# Side-chain swaps in a nanobody against a bacterial VOC domain-containing protein

Our target was a bacterial VOC domain-containing protein: MKIRQLIPELLVENMARSLKFYNQVLGFKSEIVFPEDKPIFAQVGRDGVQIMLYDRSDFQKEIPKLKKIKMAGTVLLYFKAEKIESFYQEIRDKIKVVQLLHQTSYGSLEFSFEDCNGYLIAFSEMIKK

Our starting binder was this nanobody: QVQLQESGGGLVQPGGSLRLSCAASGRTDGALAMSWFRQAPGKEREFVAVAILNSPKTFYADSVQGRFTVSRDDAKNTVYLQMNSLKPEDTAVYYCAIRMKDSSGNPTYYWGQGTQVTVSS

Computed backbone of the complex, before any changes:
């Protein structure tokens, strides 16, 4: 068995709002959107990283017992990236910051926030000497 | 360059079945989805079905849901459209499309030349 890729799939409450956030705030491109006029599924991508988005209300029609499942949870999407300081300054007023940009004890520069749905995201960059 | 070749079209009676194939060749690394569209005379091209290539997900237009099935053979870079319970309103030229990034990194569609499906008594 060979693992080829991991693609997180997030339930979203408002697909249009989520696509706008990932496109305009986080700089992801909409790789797949279906249906195009009232999307229930999307795949967004940036720099070889992909995230799938699925409409929660459409998902609940299929499985009504899942109405009580709380969005977000104890999972954080941790992205290793480059030039995150300038990115943080660009987007800080457009996100719900959880941890301000800071240097960690293990030699990285990091910040974290909630996306428009409450999912935890962190960007991290290794500090070069 | 990616190239798409559709096949399997033809004439069939109402209630009949056809299976379309679309073979992709050339550079297919990084393909995101393979789709079927159709265009009837005097109408705009419309979406029919899509297979998401990095997952088992498929989606269908409401007009074909339950009658058409998209499937794929990744070893052959081929997607299929099984069309059952065909109706005269399914008559159209069927186009295969592949979604992938262009030279600027933007997701875009690349199109085949189409195959005719005619459903007639």

The site lay mostly on the target's strands, where hydrophobic I32, F34, F41, M52 and Y54 were accompanied by charged E9, K29 and E31. At the outset, the nanobody's CDR2 loop covered much of the hydrophobic surface, CDR1 lay against target E31 and I32, and CDR3 reached target K29 and E31.

All structures and binding changes here were computed, not observed in experiments. Residues are numbered sequentially along each chain, without an antibody scheme. Each variant was made from the best design so far, the working design.

Variant 1. Given L53V/T108Y, the model expected improved binding. Neither position, in CDR2 and CDR3 respectively, touched the target steadily before or after, so any effect was presumably indirect. Elsewhere, binder K57 gained packing against target Y54 and CDR3 added contacts with target E31 and K29, while binder N54 lost its hydrogen bond to target Q43. Both swaps were kept.

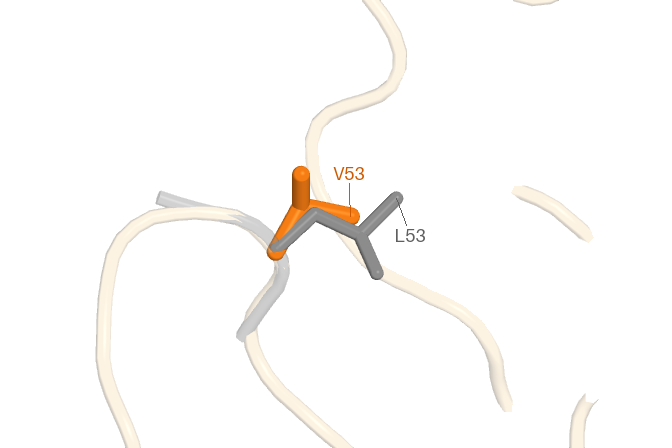
L53V, with no target residue near enough to draw; close-ups show old side chains in gray, new ones in orange and target residues in blue. Throughout, dashed lines are the polar contacts of just the one model drawn; the text follows the consensus of the predictions, so the two can differ.

Variant 2. For F59V/S104Y, predicted affinity was compromised. In CDR2, valine still met target F34, I40 and F41, but may have filled this largely aromatic patch less well than phenylalanine. Binder position 104 kept its backbone hydrogen bond to target K29. We cannot tell which swap cost more.

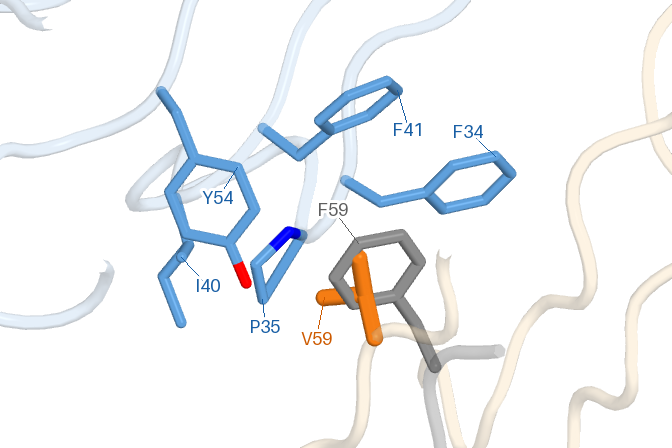
F59V beside target F34, I40, F41 and Y54.

Variant 3. Incorporating N54L/P107L was predicted to leave affinity about the same. The leucines took over the existing packing, against target I7 and E31 respectively. CDR3 lost hydrogen bonds to target K29, suggesting that these were dispensable or compensated. The working design stood.

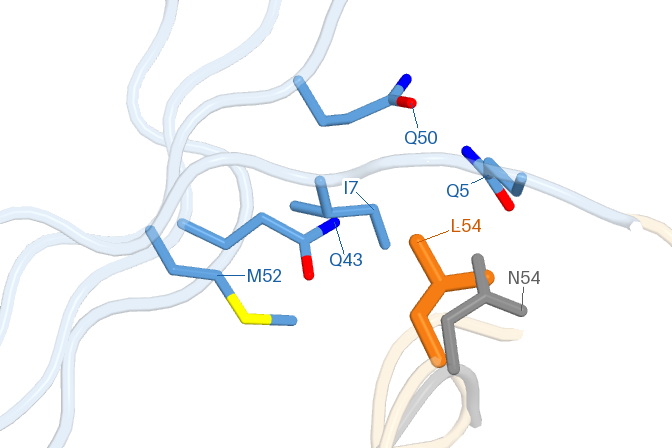
N54L beside target I7, Q43 and M52.

Variant 4. The N54A/P56A variant engaged the target more strongly, in the model, than the working design did. In CDR2, position 54 went from resting on target I7 to grazing I7, Q43 and M52, while position 56 remained without a steady partner. Some packing elsewhere disappeared, so the contacts do not explain the gain. Both alanines were carried forward.

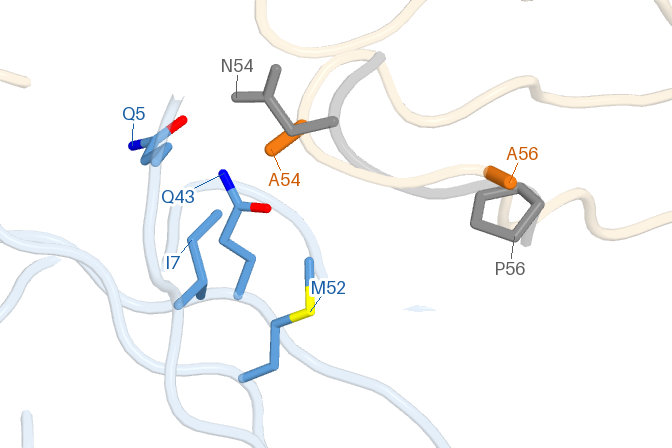
N54A/P56A with target Q5, I7, Q43 and M52.

Variant 5. Given I52S/K57G/K101R/G105Y, the model expected greatly diminished binding. It could not place the binder reliably, so we must reason from the old contacts. Binder I52 had rested on target I32 and F41, while K57 had formed a salt bridge with target E9 and lain against F41 and Y54. Serine and glycine probably surrendered these interactions, though the CDR3 swaps near target E31 and K29 may also have hurt.

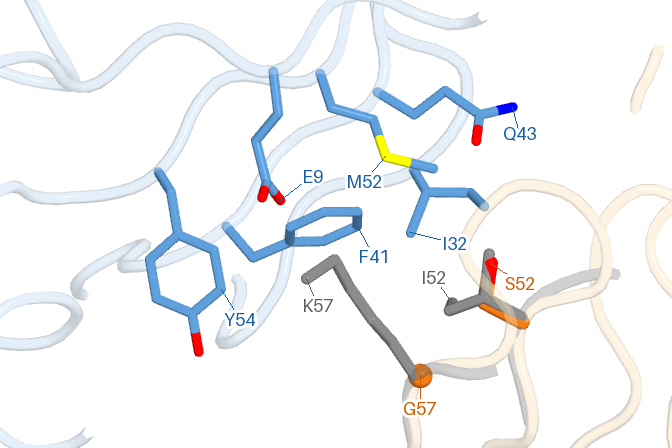
K57G/I52S laid onto the earlier design's pose, with target E9, I32, F41 and Y54.

Variant 6. For F59Y/P107Y, computed affinity was severely compromised. No dependable complex emerged. Binder F59 had sat against target F34 and F41, where an added hydroxyl might be costly to bury. Binder P107 had only brushed target S30 and E31, and a bulky ring might not have fitted there.

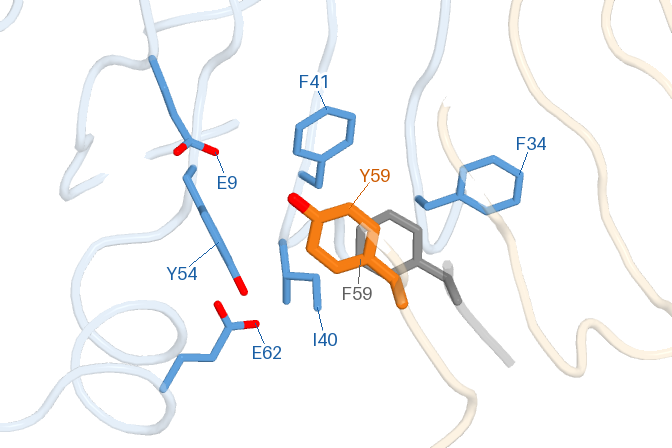
F59Y among target F34, I40, F41 and Y54.

Variant 7. Incorporating A33K/S104R/P107L/Y109D was predicted to boost affinity. Longer side chains turned glancing contacts into packing: K33 in CDR1 against target I32, and L107 in CDR3 against target E31. Lysine can do this through the hydrocarbon stretch beneath its charge. Binder position 104 still only skimmed target K29, and 109 had no steady contact, while binder G105 gained a backbone hydrogen bond to K29. No swap can take sole credit, and all four entered the working design.

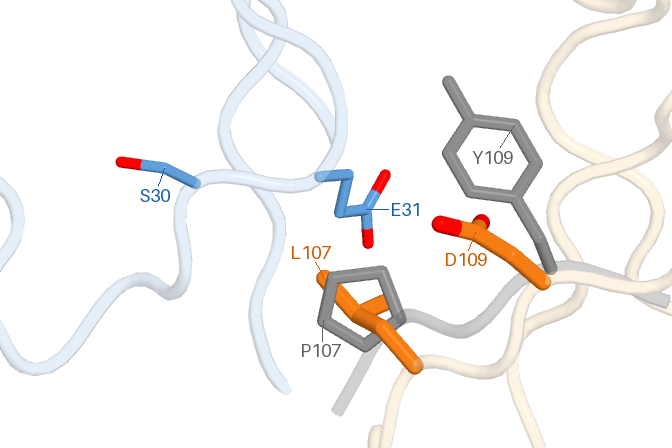
P107L/Y109D with target S30 and E31.

Variant 8. The S55W/F59Y/K101H/R104E variant was modelled as binding far less strongly than the working design. Its placement was uncertain. Binder K101 had formed a salt bridge with target E31, which a shorter, mostly neutral histidine would struggle to preserve. Tryptophan might also have crowded target M52, where the small serine had fitted.

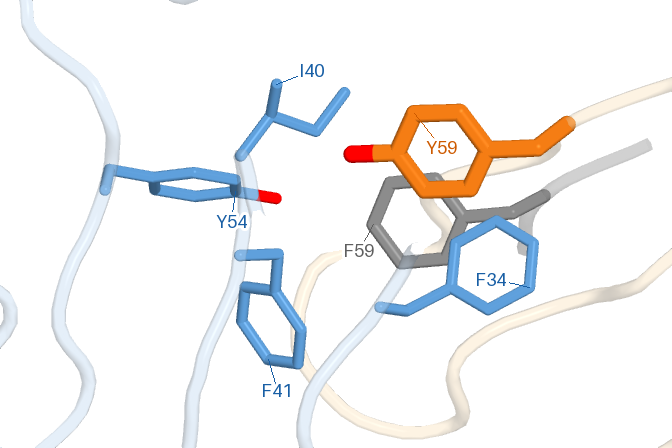
F59Y beside target F34, I40, F41 and Y54.

Variant 9. Given F59Y/R99N, the model expected much weaker binding. Tyrosine made a hydrogen bond to target Y54 but gave up packing against F41 and Y54. In CDR3, the shorter asparagine lost arginine's hydrogen bond to the backbone of target E31, and binder K33 and L107 lost their packing too. A new hydrogen bond apparently could not repay these losses.

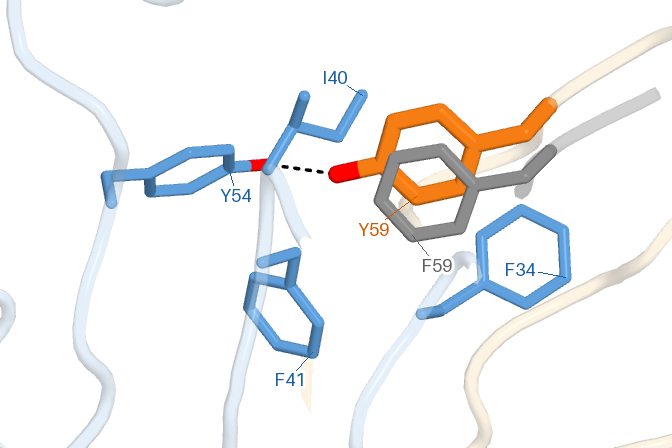
F59Y with target F34, I40, F41 and Y54.

Variant 10. For L32V/S55P/R99E/L107Q, predicted affinity fell sharply. The binder shifted, and although P55 reached target F41, V32 in CDR1 only grazed target I32 and Q107 let go of target E31. Binder E99 now sat near target E36, probably repelling it, and binder K101 lost its salt bridge.

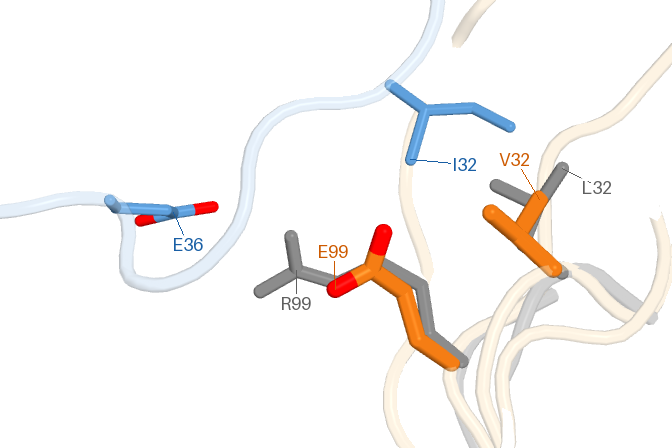
L32V/R99E with target I32 and E36, the old binder laid onto the new pose.

Variant 11. Incorporating L32N/K101S/R104E/L107V was predicted to reduce affinity greatly. The model found no convincing arrangement. Binder L32, K101 and L107 had all leaned on target E31, so the swaps plausibly stripped away packing while making CDR3 more negative beside that acidic residue.

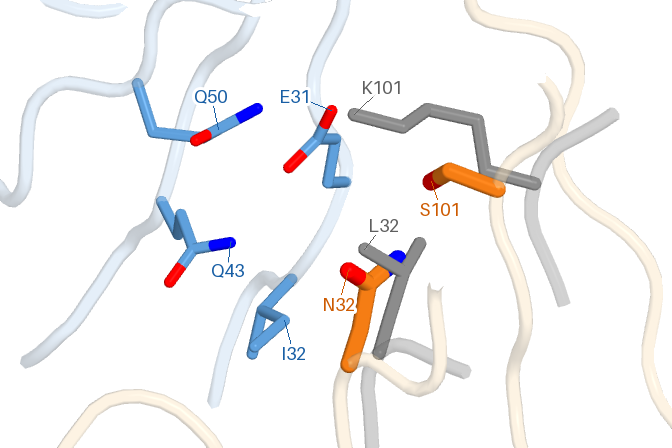
L32N/K101S near target E31 and I32.

Variant 12. The F59W/N106K variant engaged the target about as strongly as the working design, by prediction. Tryptophan retained packing against target F34, F41 and Y54 and added I40, suggesting room for a larger ring. Lysine lost binder N106's hydrogen bond to target K29. The effects may have cancelled, and neither swap was kept.

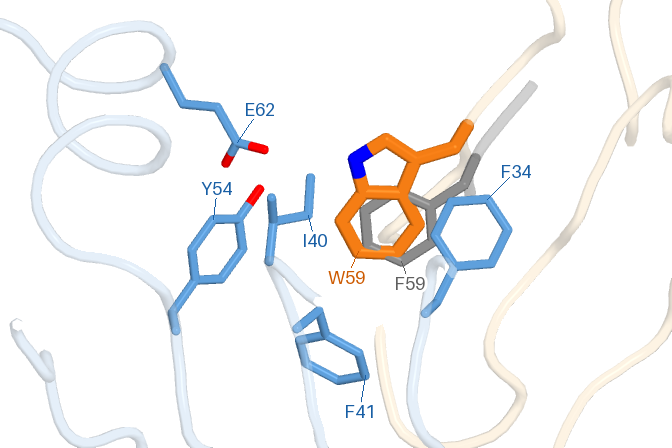
F59W among target F34, I40, F41 and Y54.

Variant 13. Given L32R/K57S/F59W/K101L, the model expected severely diminished binding. The complex was too uncertain to inspect. Since tryptophan had just been tolerated, the likelier causes were removing the lysines that paired with target E9 and E31, or placing a charge against target I32.

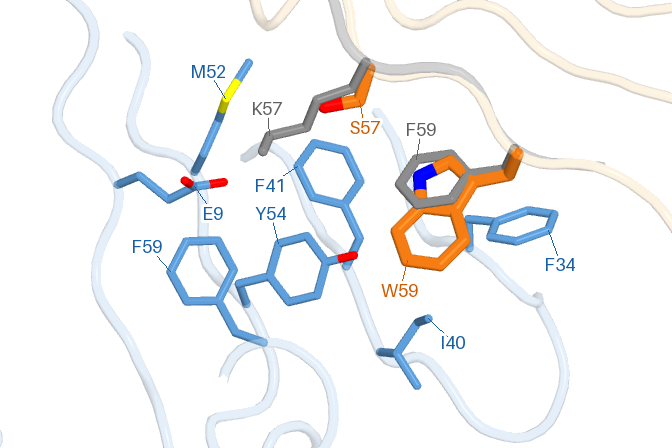
F59W/K57S laid onto the earlier design's pose, with target E9, F34, F41 and Y54.

Variant 14. For L32K/A54F/G105S/L107F, modelled affinity was badly compromised. Without a reliable structure, explanations remain tentative. Lysine brought charge where leucine had covered target I32, and phenylalanine added bulk where alanine had lightly met target I7, Q43 and M52. The CDR3 swaps may also have disturbed contacts with target K29 and E31.

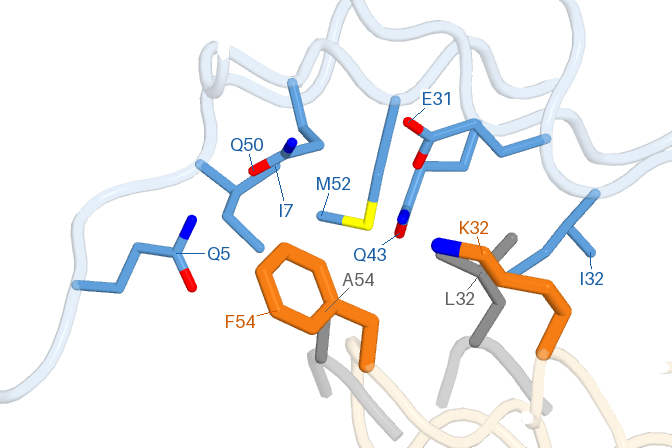
L32K/A54F with target I7, E31, I32, Q43 and M52.

Variant 15. Incorporating S55T/N106Y was predicted to reduce affinity. Threonine rested against target M52 as serine had, while tyrosine lost the hydrogen bond to target K29. That bond had also vanished without net cost in variants 3 and 12, so the contacts do not fully explain this decline.

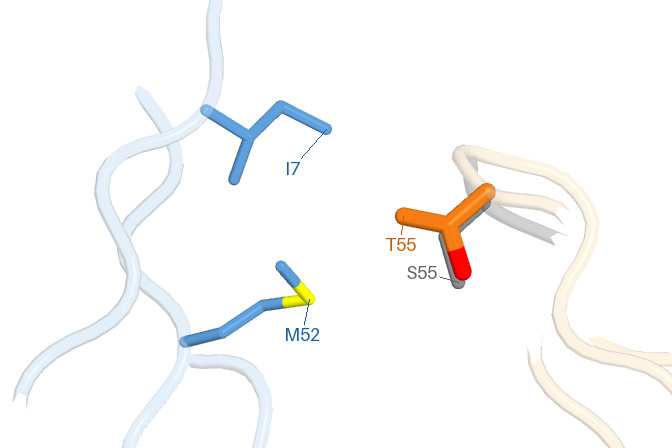
S55T beside target I7 and M52.

Variant 16. The L32K/I52A/S55N/G105I variant bound far more weakly in the model than the working design did. No trustworthy placement was found. Binder L32 and I52 had both pressed against target I32, so adding charge to one and shortening the other probably undermined that hydrophobic contact. Replacing the flexible G105 might also have strained CDR3.

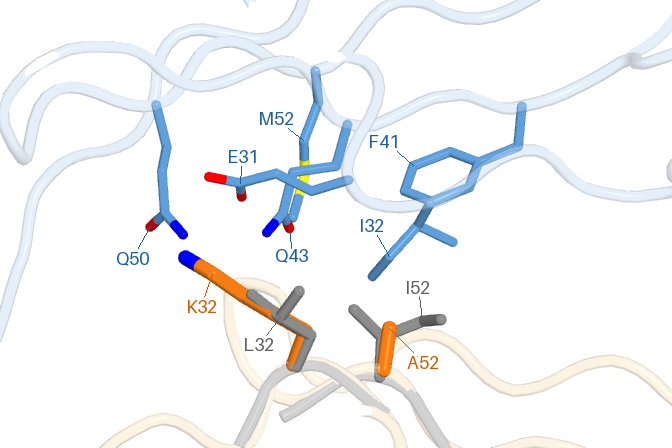
L32K/I52A laid onto the earlier design's pose, with target E31, I32 and F41.

Variant 17. Given L32Y/F59H, the model expected greatly weakened binding. Again it could not settle on a complex. Tyrosine may have been too bulky beside target E31 and I32, and histidine too polar for target F34, F41 and Y54.

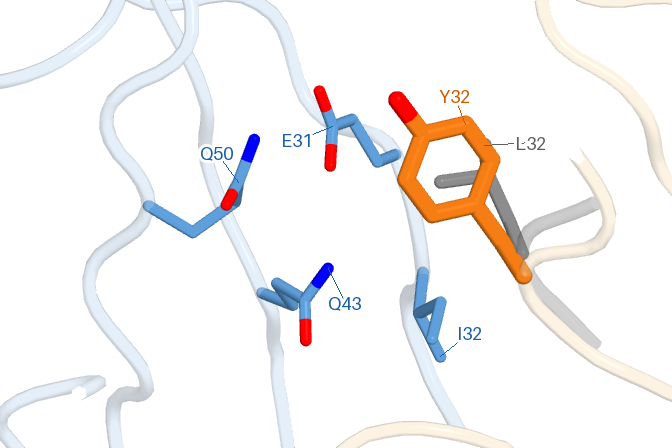
L32Y near target E31, I32, Q43 and Q50.

The best design overall was therefore variant 7, carrying A33K/L53V/N54A/P56A/S104R/P107L/T108Y/Y109D. It was predicted to bind far better than the starting nanobody, with moderate confidence in its interface.

Its sequence was: QVQLQESGGGLVQPGGSLRLSCAASGRTDGALKMSWFRQAPGKEREFVAVAIVASAKTFYADSVQGRFTVSRDDAKNTVYLQMNSLKPEDTAVYYCAIRMKDSRGNLYDYWGQGTQVTVSS

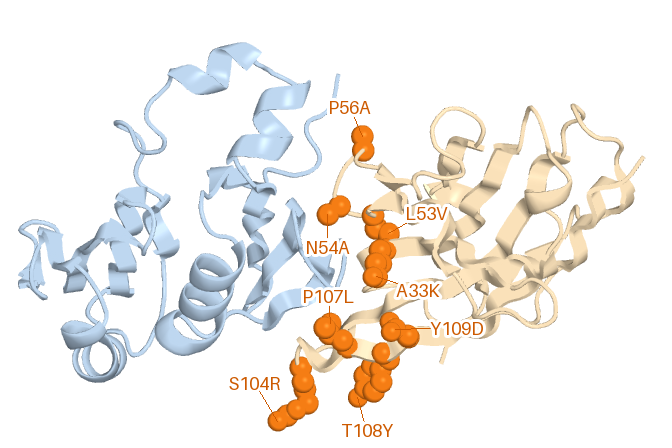
The final complex, with the target pale blue, the binder pale orange and side chains that differ from the start as orange spheres.

So what did this target want? The predictions favored hydrophobic binder residues over its strands: L32 and I52 against target I32, framework F47 against target F34, and phenylalanine, or possibly tryptophan, at binder position 59 against target F34, F41 and Y54. Around these they favored long, positive side chains, with binder K57 pairing with target E9, and binder K101 and R99 holding the side chain and backbone of target E31. Added packing from binder K33 and L107 accompanied improvement, as did alanines at 54 and 56.

The predictions disfavored variants that replaced binder L32, shortened I52, altered K57, R99 or K101, or put valine, tyrosine or histidine at 59. Because swaps always came in groups, these preferences are inferences. Taken together, they favored preserving the hydrophobic contacts and salt bridges, and seeking gains at the loosely engaged positions around them.